Scientist: The target is an SMI1/KNR4 family protein from Acinetobacter, possibly one domain of it. Where does our 65-residue minibinder sit?

Target: MDKYKIFNSAIVFVQSFNELNIAHEAYRGKEKDFSYFDSIKATKDIDPAWIFEEYSLKAESDLLPIGLGYSEHLTYFIDPSFKFYGGYDDYFCKIGDSVNSFFNNIFYEKNFIQL

Starting binder: RKAFIELEFSGSFESAAATLAFFANMFIESGRADRDELLAQVREVLRLSLADIRRFLRDLFREYG

Co-folded model of the target and the binder:
């Protein structure tokens, strides 16, 4: 993609976790929800304008889509420093400062910080 | 109470091995699993098939998730 800047953290993440599908608790309550890690699908499913004109400005960093969660509503992003974010239209949040905290927040703690 | 977490993985052997190593370490660092015991199991499973790694990943989350 001419607009997307590929960086090492995204390559490492995709090499490790692409094609991983996870059933976990929903954000609110005890119902089941899903996260699916597929960078190609996540990139195709989002209008690039959201990333380049909104999310990257809020994150103050370049972002690449890496997956989808919560019934494919939330797009997951990674930045060059292994920080993780989620976006859905005008909602944008920080999910983790590391791969470990990212998965912990998705699975257990749900500490998503709206930006 | 344990969260219900289930993994389905359709990627390569190398990706499955990386995923397994990462989550095993996550459970060790969080104190959910004994280091020596889990690492021995992981080393043994990594000598097996992709299907064995996928099954071990599911069992790992049922045990420690």
């Amino acid at each position: 993609m001419d607009k997307y800047k590929i960086f090492n953290s995204a390559i490492v993440f995709v090499q490790s976790f692409n094609e991983l599908n996870i059933a976990h608790e929903a954000y609110r309550g005890k119902e089941k929800d899903f996260s699916y890690f597929d960078s190609i699908k996540a990139t195709k499913d989002i209008d690039p304008a959201w990333i380049f004109e909104e999310y990257s400005l809020k994150a103050e960093s370049d972002l690449l889509p890496i997956g989808l969660g919560y019934s494919e509503h939330l797009t997951y992003f990674i930045d060059p420093s292994f920080k993780f974010y989620g976006g859905y239209d005008d909602y944008f949040c920080k999910i983790g400062d590391s791969v470990n905290s990212f998965f912990n927040n998705i699975f257990y703690e749900k500490n998503f910080i709206q930006l | 109470r344990k969260a219900f977490i289930e993994l389905e993985f359709s990627g390569s052997f190398e990706s499955a091995a990386a995923t397994l190593a990462f989550f095993a370490n996550m459970f060790i660092e969080s104190g959910r699993a004994d280091r020596d015991e889990l690492l021995a199991q992981v080393r043994e499973v990594l000598r097996l098939s992709l299907a064995d790694i996928r099954r071990f990943l599911r069992d790992l989350f049922r045990e420690y998730g």

Colleague: Its strand pairs with the target's E19 to A23 stretch, and its first helix lies across target residues F17, L20, F103 and F107. All structures and binding effects here are computed, with nothing measured.

Scientist: Mutations will name binder residues, and their contact partners are the target's. The first candidate carries R1S, F4L and F27L. R1 forms a salt bridge with E25 and lies near K30, F4 rests on H24, E25 and K32, and F27 grazes Y108. Is it worth pursuing?

Colleague: No, it is predicted to bind far worse, with no reliable placement. Losing the salt bridge or aromatic bulk could be responsible.

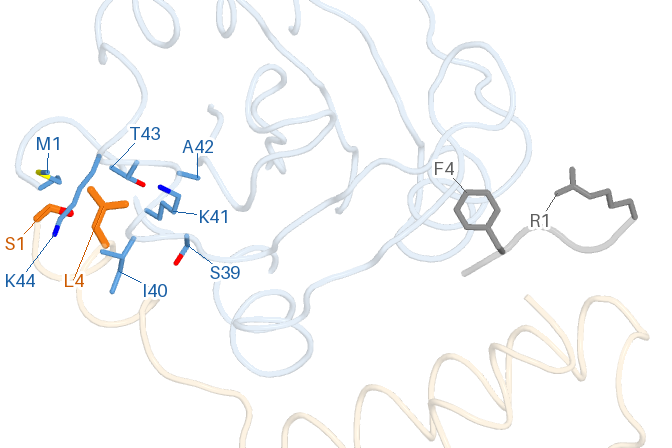
R1S and F4L laid onto the earlier pose, with target M1 and S39 to K44; close-ups show old side chains gray, new ones orange and target residues blue. Throughout, dashed lines are the polar contacts of just the one model drawn; only those that persist from model to model count as bonds in the text.

Scientist: I5 contacts F107 and Y108, and F61 contacts F107. How do I5A and F61I alter recognition?

Colleague: Predicted recognition worsens greatly, and the binder finds no convincing position. Both side chains shrink, probably uncovering F107.

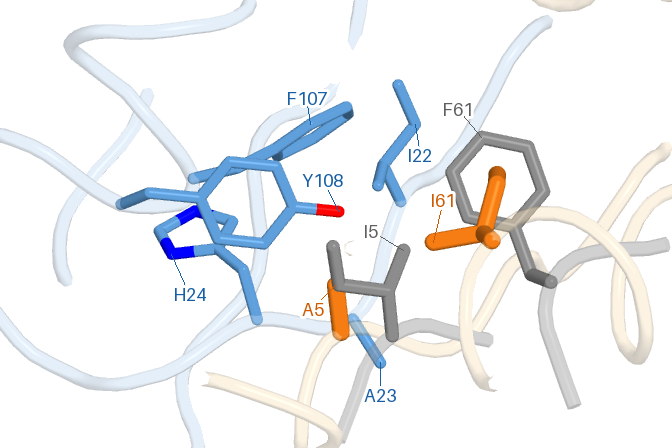
I5A and F61I with target I22, H24, F107 and Y108.

Scientist: Take I5L, T19S and M26F. I5 touches F107 and Y108, M26 touches F107, and T19 hydrogen-bonds to the S16 backbone while touching F17 and L20. Is binding impaired?

Colleague: Not at all; it is predicted to improve, making this the parent sequence. L5 adds H24, S19 keeps only the hydrogen bond, and F26 spreads across N100, F103, N104, F107 and Y108. That broad ring contact is a plausible reason, though no mutation is isolated.

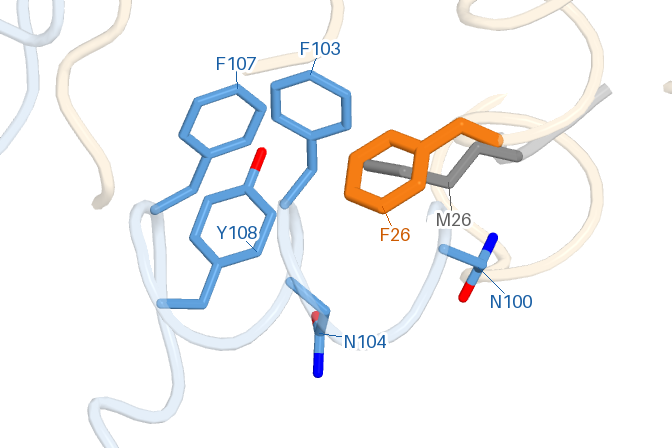
M26F with target N100, F103, N104, F107 and Y108.

Scientist: Which way does binding move with E8R and F26Y? E8 pairs backbones with N21, and F26 covers the N100 to Y108 patch.

Colleague: Downward, in the predictions. R8 keeps the pairing and leans on N21. Y26 hydrogen-bonds to N104 but loses F103, so its hydroxyl may pull the ring off a useful nonpolar contact.

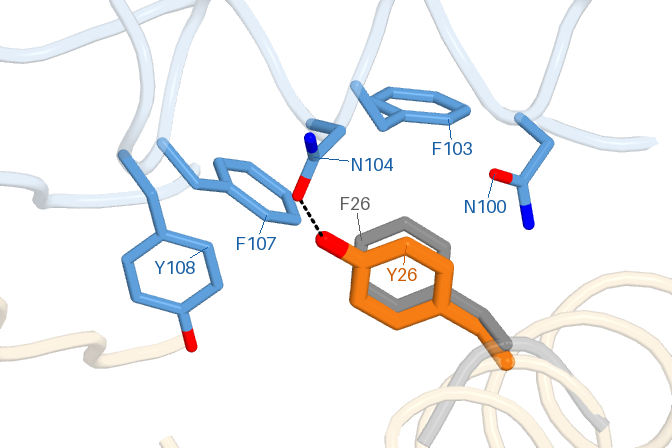
F26Y with target N100, F103, N104, F107 and Y108.

Scientist: L5 meets H24, F107 and Y108, and L7 meets L20. With L5S and L7I, does the candidate bind less or more avidly than the parent sequence?

Colleague: Less avidly, as modelled. I7 adds I22, while S5 turns to hydrogen-bond with K32. Binder F4 moves onto F107 and Y108, apparently without making up for the leucine.

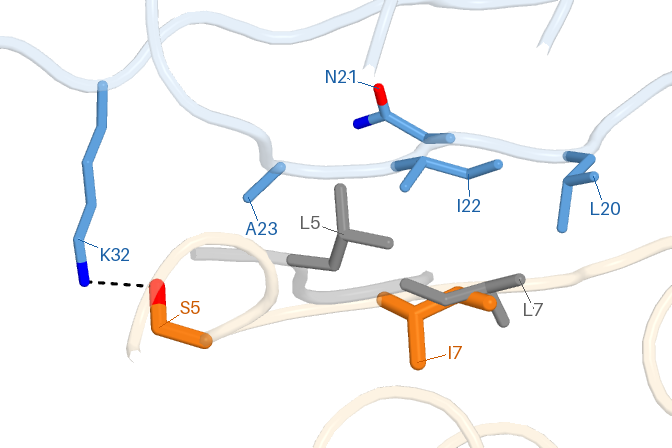
L5S and L7I, the old binder laid onto the new pose, with target L20, I22 and K32.

Scientist: F4 touches K32, F23 sits among F17, L20, F103 and F107, and R32 lies against Y108. Is a candidate with F4L, F23M and R32G worth pursuing?

Colleague: No, predicted binding is far worse. L4 only skims the target, G32 loses Y108, and M23 keeps just F17 and F103. Binder F22 and F61 also lose aromatic partners, suggesting that the hydrophobic centre loosens.

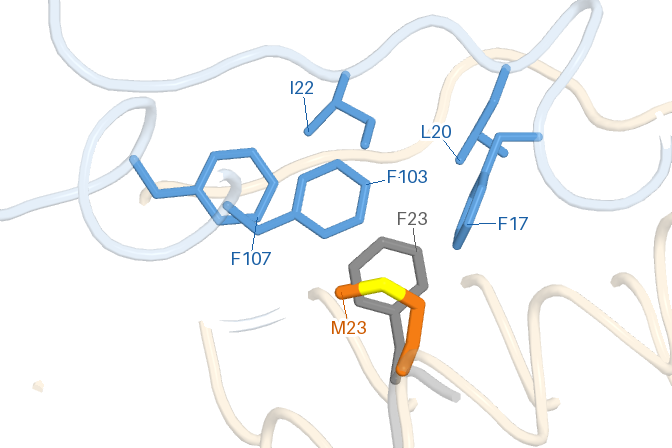
F23M with target F17, L20, F103 and F107.

Scientist: How do F26M and G65R change recognition? F26 spans its patch, and the G65 backbone hydrogen-bonds to Y108.

Colleague: Computed recognition worsens. M26 reaches only F107, and R65 loses the hydrogen bond. This fits a preference for the ring at 26, although either loss could matter.

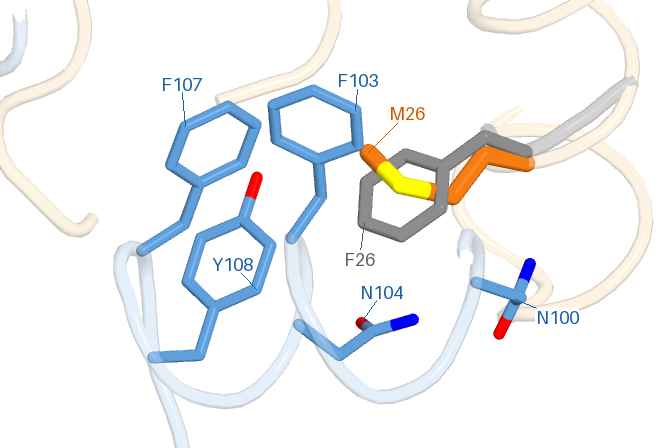
F26M with target N100, F103, N104, F107 and Y108.

Scientist: L7 touches L20, and Y64 brushes Y108. Do L7V and Y64F impair binding?

Colleague: No, the prediction is enhanced binding, and this becomes the parent sequence. V7 trades L20 for I22, F64 still only brushes Y108, and binder S10 regains a backbone bond with E19. The strand may seat better, though binder F23 loses L20.

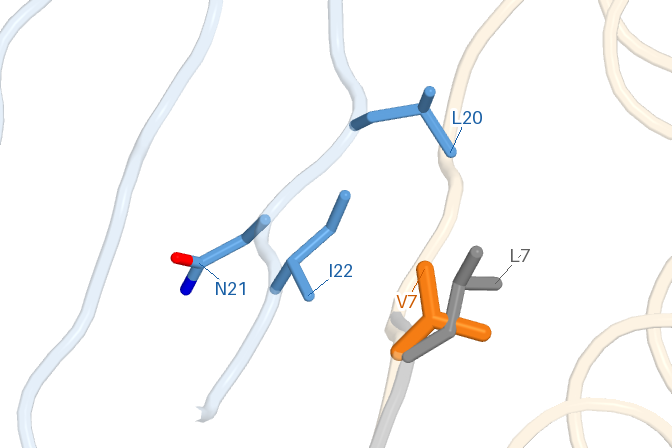
L7V with target L20, N21 and I22.

Scientist: S15 hydrogen-bonds to the Q15 backbone, and L60 has no lasting partner. Where do S15Q and L60M take binding?

Colleague: Nowhere; predicted binding stays about flat, so the parent sequence stands. The new glutamine bonds to the N18 backbone instead, and M60 stays clear of the target. One polar contact seems to replace another.

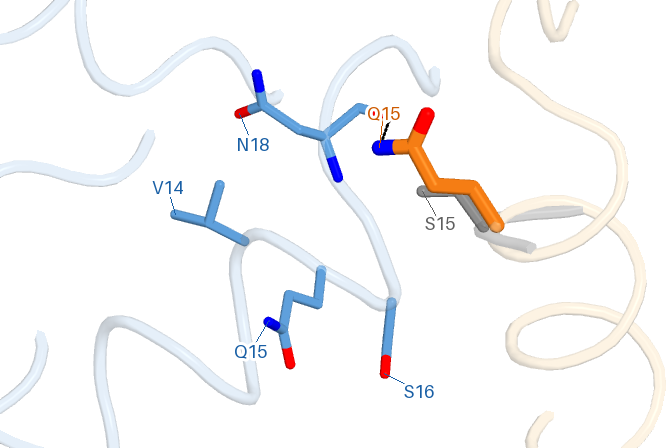
S15Q with target V14, Q15, S16 and N18.

Scientist: A3 touches Y108, A18 touches S16, and F22 meets F17, V99 and F103. Do A3I, A18V and F22L give less or more avid binding?

Colleague: Much less avid, by prediction. I3 and V18 keep their partners, but L22 retains only F17. Leucine probably cannot fill the ring's space, and a new hydrogen bond from binder E29 to N100 does not compensate.

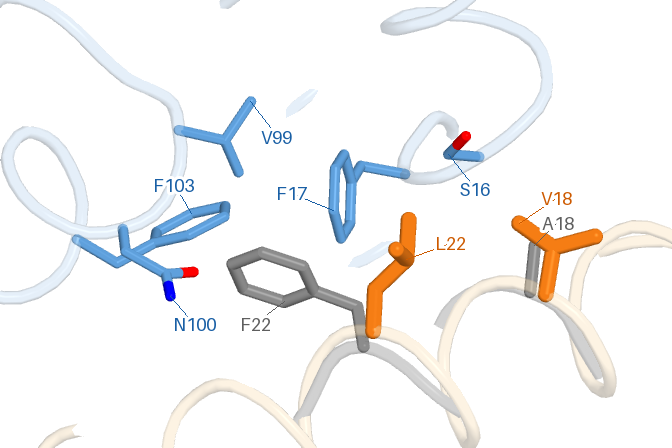
F22L and A18V with target S16, F17, V99 and F103.

Scientist: Are L5K, F9H and F26E worth pursuing together? L5 contacts H24 and F107, F9 contacts E19 and L20, and F26 covers N100 to Y108.

Colleague: No, modelled binding is far worse, and no dependable complex emerges. Charged and polar groups replace hydrophobic ones, and burying them would probably cost too much in lost hydration.

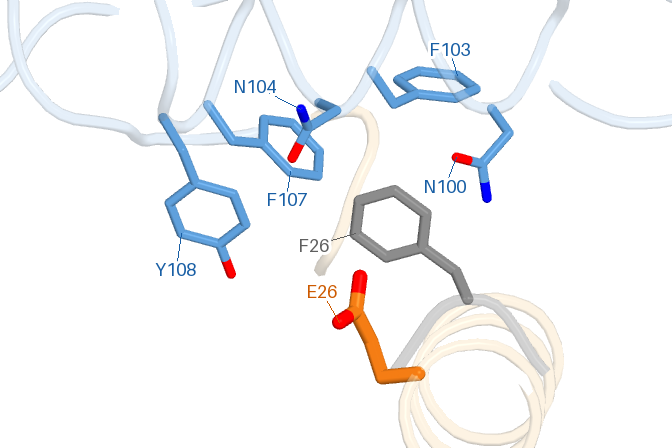
F26E laid onto the earlier pose, with target F103, N104, F107 and Y108.

Scientist: V7 rests on I22, while A17 has no persistent contact. What do V7M and A17K do to recognition?

Colleague: Predicted recognition improves, and both pass into the parent sequence. M7 keeps I22, K17 stays off the target, and binder F23 regains L20. Flexible methionine may let its neighbours settle, though the lysine could contribute indirectly.

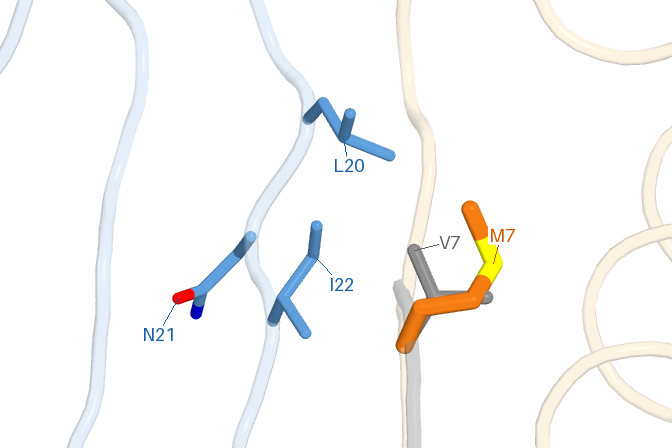
V7M with target L20, N21 and I22.

Scientist: S10 bonds to E19 through both backbone and side chain, and F26 holds its usual patch. Is binding impaired by S10N and F26Q?

Colleague: Yes, severely, in the predictions. N10 keeps only the backbone bond, and Q26 makes just glancing contact with N100, F103 and N104. An amide seems a poor substitute for a ring beside these aromatics.

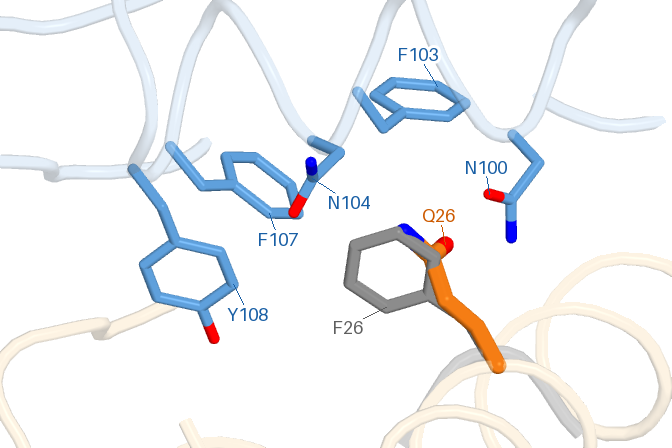
F26Q with target N100, F103, N104, F107 and Y108.

Scientist: A3 now makes no regular contact, and L5 touches H24 and F107. Which direction does binding take with A3F and L5F?

Colleague: Downward, as computed. F3 reaches E25, K30 and E31, and F5 adds Y108. The extra contacts don't explain the decline, though a ring among charged residues may gain little.

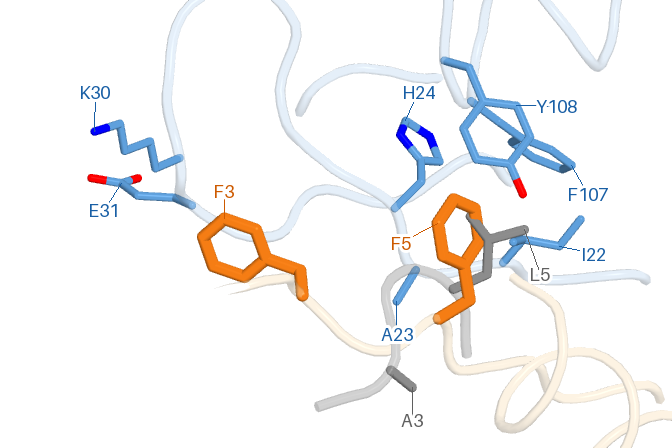
A3F and L5F with target H24, K30, E31, F107 and Y108.

Scientist: F4 now only skims A23 to E25 and K32, while F23 nestles among F17, L20, F103 and F107. Would F4D with F23W bind less or more avidly?

Colleague: Far less avidly, the prediction says. D4 makes a backbone hydrogen bond to K32 and W23 adds I22, but the binder shifts and its M7 loses I22. Tryptophan may be too large here.

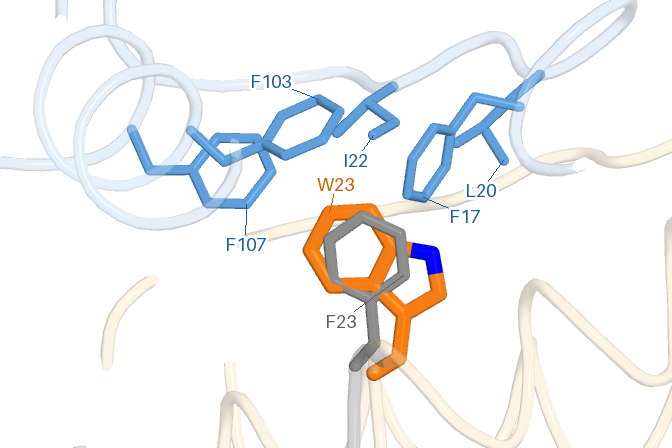
F23W with target F17, L20, I22, F103 and F107.

Scientist: L5 meets H24 and F107, S10 bonds to E19, and S15 bonds to the Q15 backbone. Is the L5W, S10D and S15H candidate worth pursuing?

Colleague: No, expected binding is far worse. W5 adds Y108 and H15 keeps its bond, but D10 loses its bonds to E19, and binder F9 loses that residue too. Repulsion between the acids is a likely contributor.

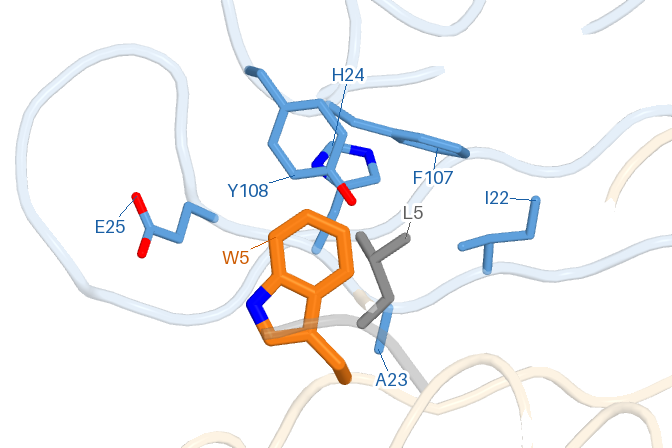
L5W with target H24, F107 and Y108.

Scientist: How do A3P, S15N and D36E affect recognition? Of the old residues, only S15 holds the target, at the Q15 backbone.

Colleague: Modelled recognition worsens. P3 grazes E25, N15 bonds to the V14 and Q15 backbones, E36 stays unengaged, and binder R1 regains its E25 salt bridge. These contacts don't account for the drop; proline might constrain the loop.

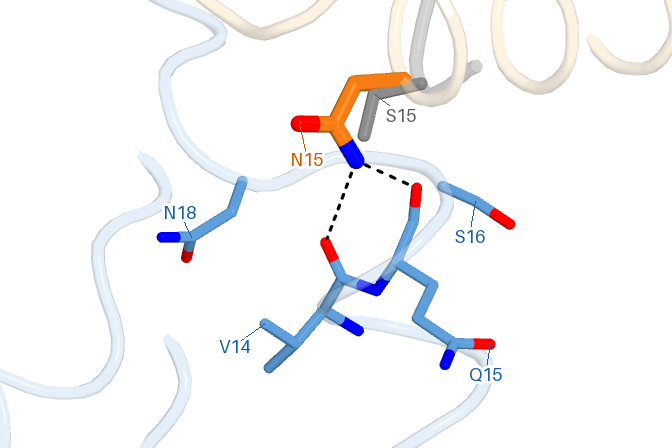
S15N with target V14, Q15, S16 and N18.

Scientist: L5 and F26 both touch F107, with L5 also on H24 and F26 across its wider patch. Do L5F and F26V impair binding?

Colleague: Yes, predicted binding falls steeply, leaving no trustworthy pose. The earlier L5F candidate still docked, which casts suspicion on valine, short and poorly suited to a helix.

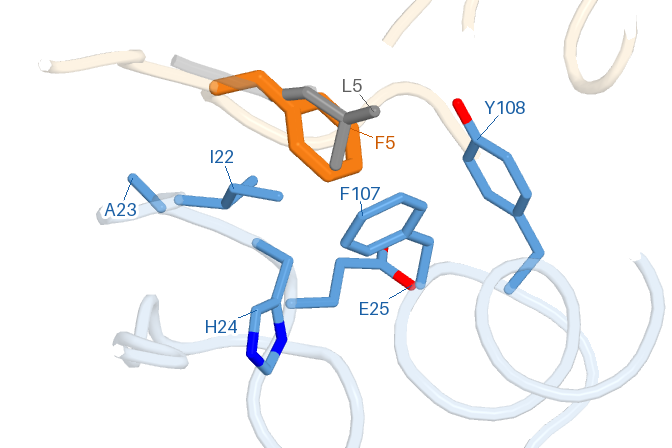
L5F with target H24, F107 and Y108.

Scientist: E8 pairs backbones with N21, and F61 contacts I22 and F107. Which way does binding go with E8K and F61L?

Colleague: Sharply downward, by prediction. K8 loses the pairing, L61 keeps only I22, and the binder shifts, detaching its L5 from H24 and F107 and its E6 from A23. The ring at 61 may brace this arrangement, though the charge reversal could also matter.

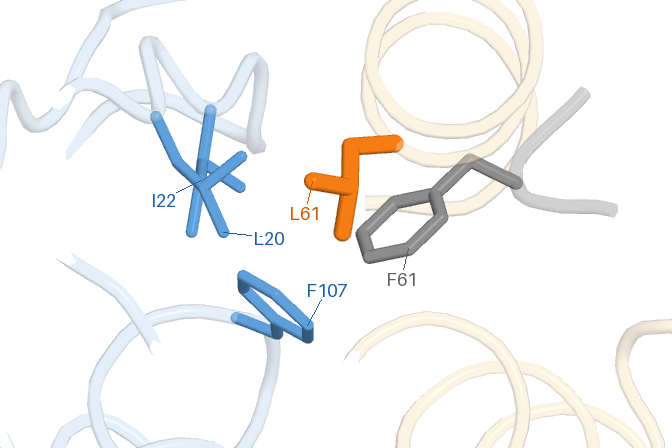
F61L with target L20, I22 and F107.

Scientist: Which design comes out best overall?

Colleague: The one from the V7M and A17K candidate. Relative to the start it carries I5L, L7M, A17K, T19S, M26F and Y64F, with far better predicted binding and a confidently modelled interface.

Final binder: RKAFLEMEFSGSFESAKASLAFFANFFIESGRADRDELLAQVREVLRLSLADIRRFLRDLFREFG

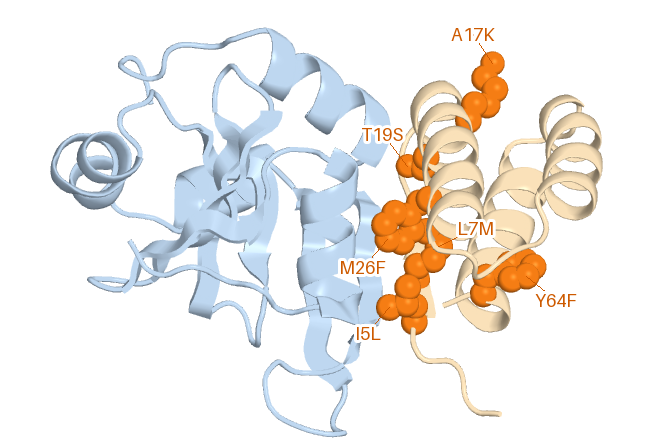
The final complex, target pale blue and binder pale orange, with side chains that differ from the start as orange spheres.

Scientist: So what does this target want from a binder?

Colleague: Mutations always came in groups, so individual preferences are inferences. The predictions favor phenylalanines at binder positions 22, 23, 26 and 61, covering the target's hydrophobic surface of F17, L20, I22, F103 and F107. They favor leucine at 5, against H24 and F107, and methionine at 7, against I22.

Around that centre, they favor backbone pairing from binder positions 6, 8 and 10 to target A23, N21 and E19, with F9 against L20 and serine at 10 bonding to E19. The best design also keeps small polar residues at 15 and 19 bonding to the target's backbone, and R32 and G65 against Y108.

The predictions argue against shrinking the central rings, putting tryptophan at 23, adding polarity at 26, placing small, charged or aromatic residues at 5, and setting an acid opposite the target's E19.